The target is ribonuclease Z from Lutibacter sp., possibly a single domain of it.

Target sequence: MKITKTDNYLLIKPNGGSITEFVEKLIKEEKLIKENNLILDISEKFNTDFLNLNVFLPLNKQHKQNGTSFVIIFNNAFEEDLLDELDIVPTLTEAIDIIEMDNISRDLGF

Starting nanobody, numbered sequentially along the chain: QVQLVETGGGLVQPGGSLRLSCTASGFTLGLYLVTWYRQAPGKQRELVAVITSSGRRKNYTDSVRGRFTISRDNTKNMVYLQMNSLKPEDTAVYYCNVPRLGSWGQGTQVTVSS

Folding the sequences together gives this model.
């Protein structure tokens, strides 16, 4: 997987394999991932139905407990209401907005 | 020059409604996440609502959830706060803000009183 670091988040893209293999690699890198806001860009690598996105729910829960953001970029994010627990957005711009929204909420007890 | 101007404040009775507007000039508001804050006399400024640049995602502080609605019209370079079922504790100066620019308006007074 390809990891791009910024001051505010890690942008992570899969570089091959299945969605399950991608999740396993994310879990293996737990120490790096757990402490950072994450944007996962899966829009180009996986043409999965919404049931396969359920594999991200444990990581999402871990991030909510740690006070970090977990956002998924997926081209068909207009189906996001089927996975209410996940922040699924269609573009990087929207993903960055979600990080900013969460940071504002955390800074002010919101 | 970057400016934000809030309008729509006023005096209203409990249970009433107001619609606040935030107008941007000198920049494209649609590129940015926008917040509404309020500050009551003698209190710290508190976050009220937030809206993403596209308007697709919104969030609210618990005390206004279900009563206030943030919205935007990027073609008009504006953001709104619809305030329904107003209560005396909503009395404050309301400000819009673009956090990434550090830009604030001068505020609009909302007073909820019998």
């Amino acid at each position: 997987m390809k990891i791009t670091k910024t001051d505010n988040y890690l942008l992570i893209k899969p570089n091959g394999g299945s969605i399950t293999e991608f999740v396993e690699k994310l879990i293996k890198e737990e120490k790096l991932i757990k402490e950072n806001n994450l944007i996962l860009d899966i829009s180009e690598k996986f043409n999965t139905d919404f049931l396969n996105l359920n594999v991200f729910l444990p990581l999402n829960k871990q991030h909510k407990q740690n006070g970090t953001s977990f956002v998924i970029i997926f081209n068909n994010a207009f189906e996001e209401d089927l996975l209410d627990e996940l922040d699924i957005v269609p573009t990087l711009t929207e993903a960055i907005d979600i990080i900013e929204m969460d940071n504002i909420s955390r800074d002010l007890g919101f | 020059q970057v400016q934000l101007v809030e309008t729509g404040g006023g005096l209203v009775q409990p249970g009433g409604s107001l619609r606040l507007s935030c107008t941007a000039s000198g920049f494209t508001l649609g590129l940015y996440l926008v917040t509404w804050y309020r500050q009551a006399p003698g209190k710290q400024r508190e976050l009220v609502a937030v809206i993403t640049s596209s308007g697709r995602r919104k969030n609210y502080t618990d005390s206004v959830r279900g009563r206030f609605t943030i919205s935007r019209d990027n073609t008009k370079n504006m953001v709104y706060l619809q305030m329904n079922s107003l209560k005396p504790e909503d009395t404050a100066v309301y400000y819009c803000n673009v956090p990434r620019l550090g830009s604030w308006g001068q505020g609009t007074q909302v007073t909820v009183s019998s």

Every structure and outcome here was computed, and no binding was measured.

## Step 1: Arg57Phe and Arg100Tyr

With Arg57Phe in CDR2 and Arg100Tyr in CDR3, the nanobody ranked far below the starting design. Arg57 had formed a salt bridge with target Asp87 and touched Ile98 and Met101, while binder Arg100 lay against target Glu100. The variant had no reliable pose, perhaps because it lost positive charge facing an acidic surface.

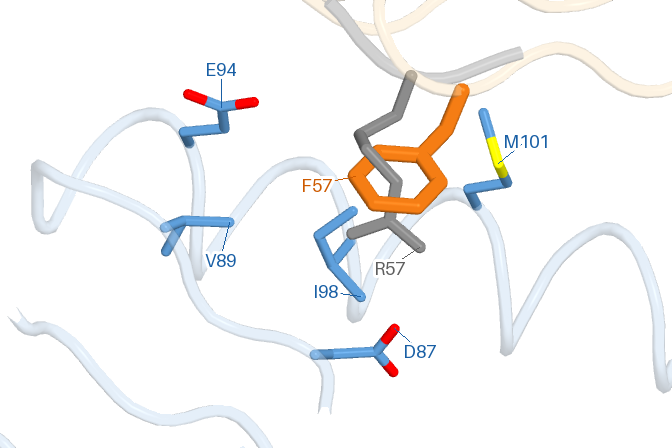
Arg57Phe near target Asp87, Ile98 and Met101, with the old side chain gray, the new one orange and target residues blue. In every panel, a dashed line is a polar contact in that particular model; the discussion ignores those that don't recur across predictions.

## Step 2: Leu33Phe and Arg100Gly

Leu33Phe in CDR1, paired with Arg100Gly, made binding much less likely, by the model. Leu33 had rested on target Glu100 and Met101. No dependable pose emerged, so the effects of adding the ring and removing the arginine could not be separated.

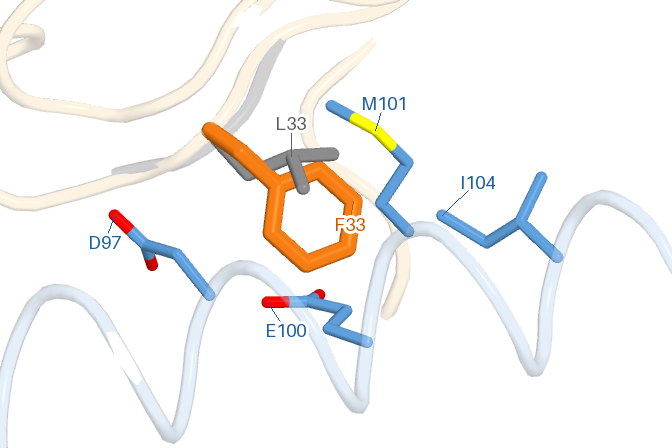
Leu33Phe laid onto the earlier pose, near target Asp97, Glu100, Met101 and Ile104.

## Step 3: Leu33Tyr and Ser54Gly

Leu33Tyr with Ser54Gly in CDR2 ranked far higher and became the working design. Tyr33 kept the leucine's contacts, reached target Asp97 and Ile104, and hydrogen-bonded to Glu100. A ring with a hydroxyl plausibly suits this partly greasy, partly acidic helix face.

Gly54 gave up the serine's hydrogen bond to target Glu94, but binder Thr52 gained one and also packed against Glu94 and Met101. Either mutation could have contributed.

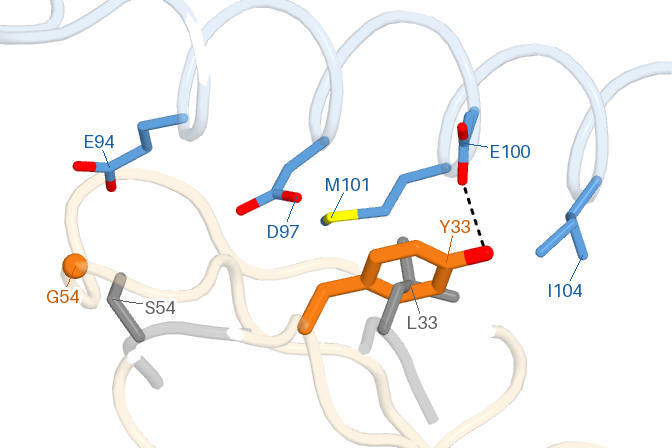
Leu33Tyr and Ser54Gly with target Glu94, Asp97, Glu100, Met101 and Ile104.

## Step 4: Arg56Gln

Arg56Gln in CDR2 was expected to give a much weaker binder. In the working design, Arg56 lay against target Leu83 and Val89 and hydrogen-bonded to the Ile88 backbone, while its own backbone bonded to Glu94. Glutamine only grazed Pro90 and Glu94, and binder Thr52 and Gly55 lost their bonds to Glu94. Arginine's reach probably helped anchor the whole loop.

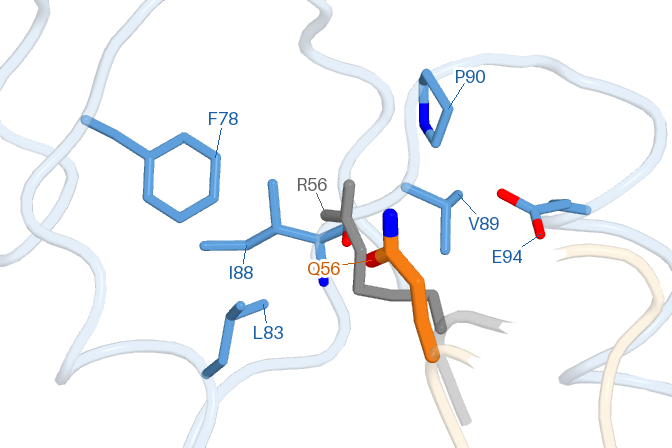
Arg56Gln among target Leu83, Ile88, Val89, Pro90 and Glu94.

## Step 5: Tyr33Met and Thr52Phe

The ranking fell steeply with Tyr33Met and the CDR2 mutation Thr52Phe. Met33 lacked the tyrosine's hydrogen bond to target Glu100 and its contact with Ile104. Phe52 reached target Ile98 but lost Glu94, and binder Gly55 and Arg56 lost hydrogen bonds nearby. Nonpolar packing apparently could not replace the polar network.

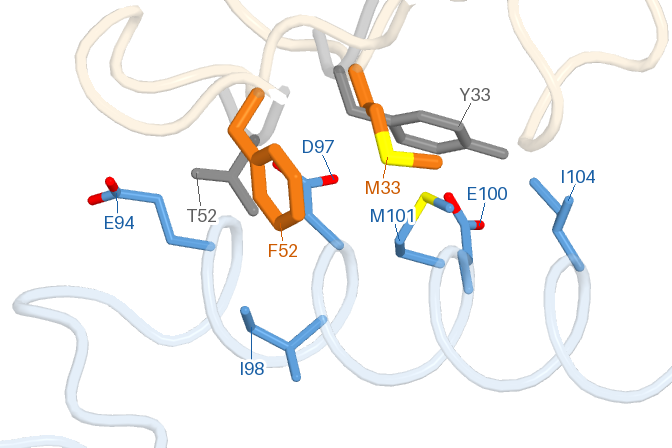
Tyr33Met and Thr52Phe with target Glu94, Ile98, Glu100 and Ile104.

## Step 6: Gly54His and Arg57His

Gly54His and Arg57His together left the nanobody far less likely to bind, by the model. His54 leaned on target Glu94, while binder Thr52 lost contact with it. His57 hydrogen-bonded to target Asp87 but lacked the arginine's salt bridges to Asp87 and Asp102, as expected of a shorter, mostly neutral side chain.

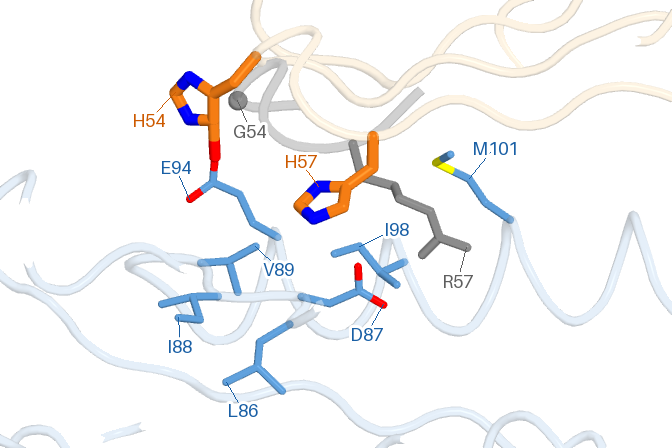
Arg57His and Gly54His near target Asp87, Glu94 and Ile98.

## Step 7: Asn59Asp

Asn59Asp in CDR2 ranked higher and was carried forward. Asn59 had hydrogen-bonded to target Ser105, whereas the aspartate made no consistent contact and placed a negative charge near target Asp102. The contacts did not explain the gain.

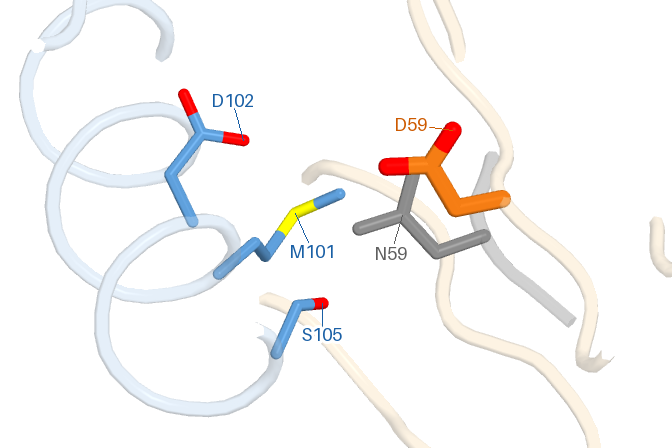
Asn59Asp near target Met101, Asp102 and Ser105.

## Step 8: Tyr33Glu and Thr52Arg

Combining Tyr33Glu with Thr52Arg gave a much weaker predicted binder, which could not be placed with confidence. Glutamate may have been repelled by target Asp97 and Glu100, and arginine may have been too large for the threonine's place beside Glu94 and Met101.

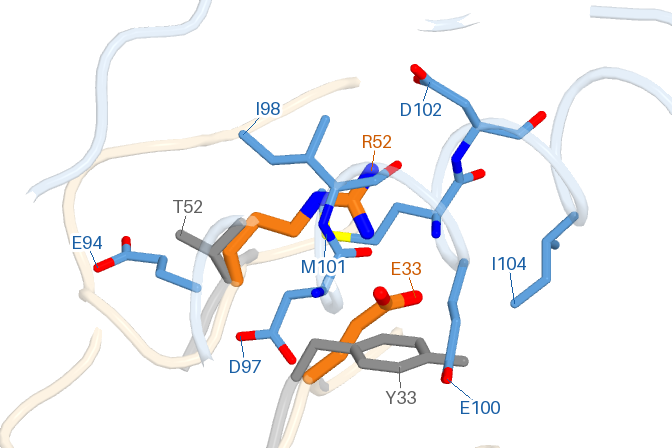
Thr52Arg and Tyr33Glu laid onto the earlier pose, near target Glu94, Asp97, Glu100 and Met101.

## Step 9: Tyr33Glu and Arg57Ser

Tyr33Glu, now with Arg57Ser, ranked far below the working design. The pose was again uncertain. Besides removing the tyrosine ring, the pair added an acid and took away the partner of target Asp87 and Asp102, which probably worsened the charge match.

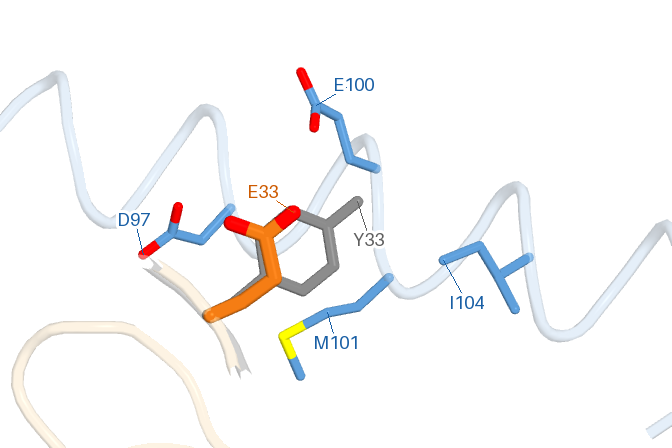
Tyr33Glu laid onto the earlier pose, near target Asp97, Glu100, Met101 and Ile104.

## Step 10: Leu31Gly and Gly54Ser

Leu31Gly in CDR1 and the reversion Gly54Ser sharply lowered the modelled likelihood of binding. Position 31 stayed peripheral, brushing target Asp97 instead of Thr93. Ser54 did not recover its bond to target Glu94, and binder Thr52 lost Glu94 and Asp97. The same loss accompanied His54, hinting that glycine let the loop settle, though neither replacement was tested alone.

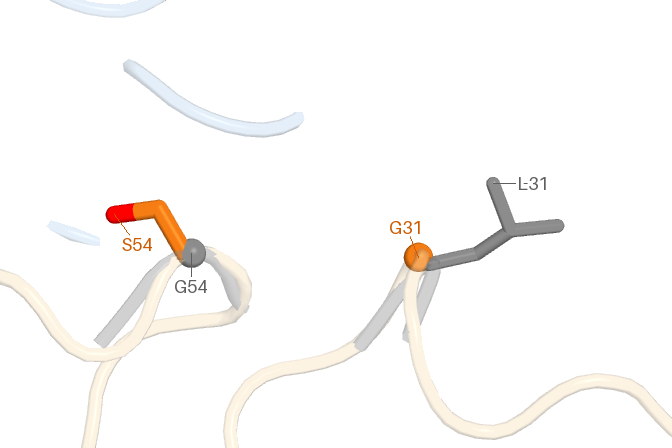
Leu31Gly and Gly54Ser, with the old binder laid onto the new pose and no target residue close enough to draw.

## Step 11: Val50Tyr and Ser53Asn

The CDR2 pair Val50Tyr and Ser53Asn ranked far lower. Val50 had touched target Met101, and Ser53 had hydrogen-bonded to Asp97 through both backbone and side chain. Either larger residue might have crowded the helix, but without a trustworthy pose this remained conjecture.

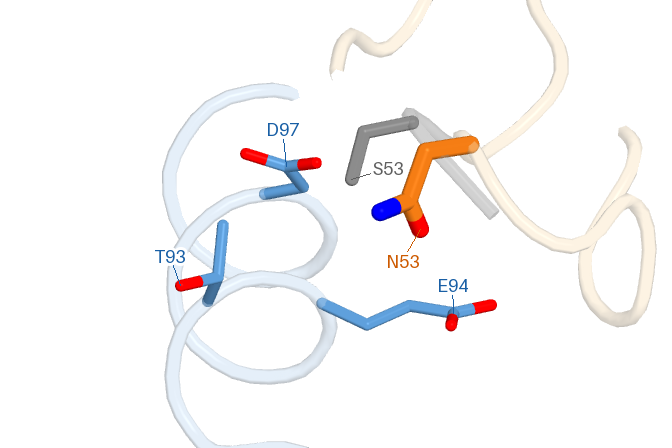
Ser53Asn near target Thr93, Glu94 and Asp97.

## Step 12: Pro99Trp

Pro99Trp in CDR3 was expected to bind more weakly. Both residues packed against target Ile104, so the large ring found no new partner. The contacts left the decline unexplained, although proline may have helped shape the loop.

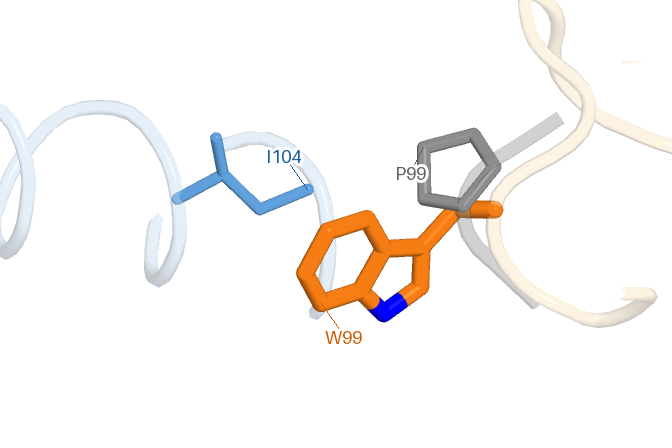
Pro99Trp beside target Ile104.

## Step 13: Gly30Ser and Val50Met

Gly30Ser in CDR1 with Val50Met was more likely to bind, by the model, and became the working design. Neither residue at position 30 steadily touched the target. Met50 kept the valine's contact with target Met101 and extended to Ile104, which binder Pro99 no longer touched. Flexible methionine plausibly suited this nonpolar patch, but its effect was not isolated.

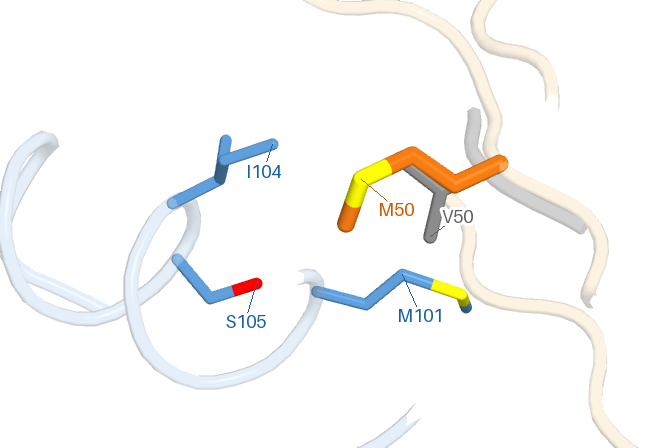
Val50Met near target Met101, Ile104 and Ser105.

## Step 14: Leu31Pro and Arg57Glu

A large drop in rank followed Leu31Pro and Arg57Glu. Pro31 lost only a faint contact with target Thr93. Glu57 still touched target Ile98, but the salt bridges were gone and its negative charge sat near Asp87. Charge reversal was the likelier cause, though proline could also have altered CDR1.

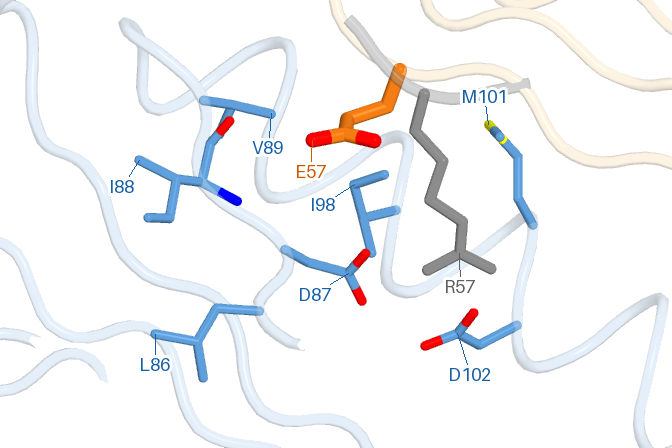
Arg57Glu near target Asp87, Ile98 and Asp102.

## Step 15: Arg57Asn

Arg57Asn alone produced a much weaker predicted binder. Asparagine kept the contact with target Ile98 but lost Asp87 and Asp102. Binder Gly55 also lost its bond to target Glu94, and Arg56 its bond to the Ile88 backbone. Even a neutral replacement was costly, suggesting that arginine's charge and length mattered, as every earlier variant here had hinted.

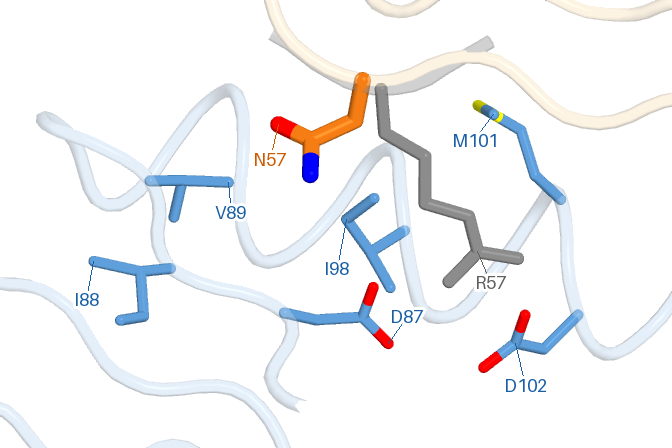
Arg57Asn near target Asp87, Ile88, Ile98 and Asp102.

## Step 16: Tyr33Asn

With Tyr33Asn, the design ranked far lower. Asn33 still hydrogen-bonded to target Glu100 and added a bond to the Asp97 backbone, but it no longer covered Met101 or Ile104. Binder Thr52 lost target Glu94, and Ser53 its backbone bond to Asp97. Hydrogen bonding at position 33 therefore seemed insufficient without the ring's packing.

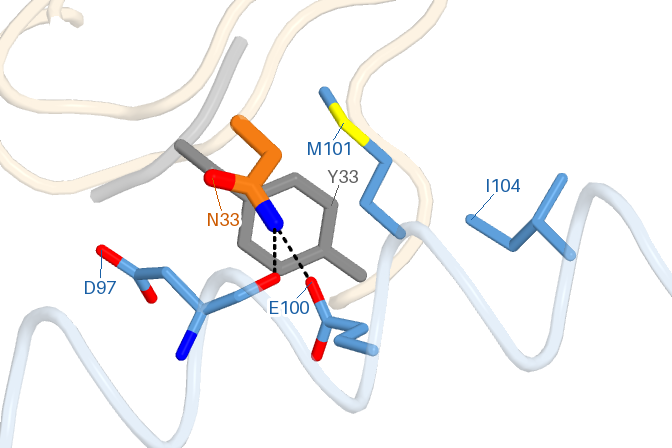
Tyr33Asn with target Asp97, Glu100, Met101 and Ile104.

## Step 17: Tyr33Met and Thr52Phe

Tyr33Met and Thr52Phe, repeated on the current working design, again made binding far less likely, by the model. Met33 touched only target Glu100, without a hydrogen bond, and Phe52 again traded Glu94 for Ile98. Binder Met50 lost target Ile104, and the Gly55 and Arg56 bonds to Glu94 and Ile88 disappeared. The intervening mutations had not made this pair tolerable.

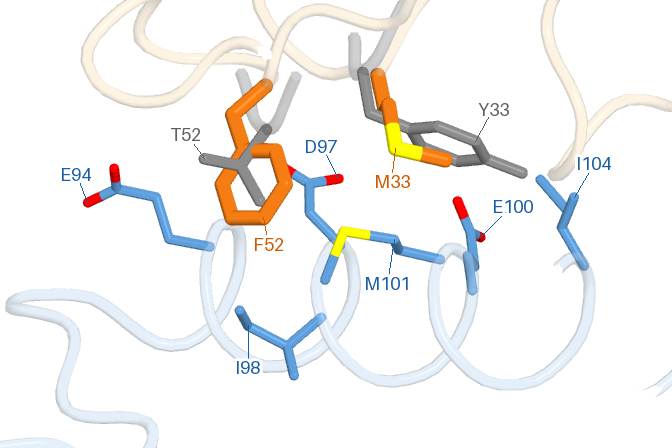
Thr52Phe and Tyr33Met with target Glu94, Ile98, Glu100 and Ile104.

## What the target wants

The best design came from step 13 and carried Gly30Ser, Leu33Tyr, Val50Met, Ser54Gly and Asn59Asp. It ranked far above the start, with a confidently predicted interface.

Final sequence: QVQLVETGGGLVQPGGSLRLSCTASGFTLSLYYVTWYRQAPGKQRELVAMITSGGRRKDYTDSVRGRFTISRDNTKNMVYLQMNSLKPEDTAVYYCNVPRLGSWGQGTQVTVSS

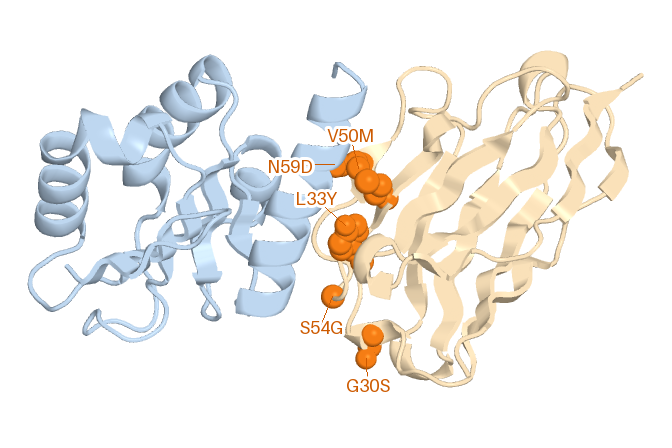
The final complex, with the target pale blue, the binder pale orange and side chains that differ from the start as orange spheres.

The predictions favored a binder that covered the target's Met101 and Ile104 while pairing with the surrounding acids. Tyrosine at binder position 33 did both. Methionine at 50 added nonpolar contact, and framework Leu47 touched target Leu108.

CDR2 carried much of the rest. The favored loop had small hydroxyl side chains at 52 and 53 for target Glu94 and Asp97, followed by glycines at 54 and 55. Long, positive arginines were preferred at 56, reaching target Leu83, Ile88 and Val89, and at 57, pairing with Asp87 and Asp102. In CDR3, binder Arg100 formed salt bridges with target Asp97 and Glu100, though it was never varied alone.

The predictions argued against replacing these arginines, removing the ring at 33 or putting tryptophan at 99. Acids at 33 or 57 and bulk at 52 to 54 also fared poorly, although only in paired mutations. Negative charge had to be judged by position, since aspartate was favored at 59.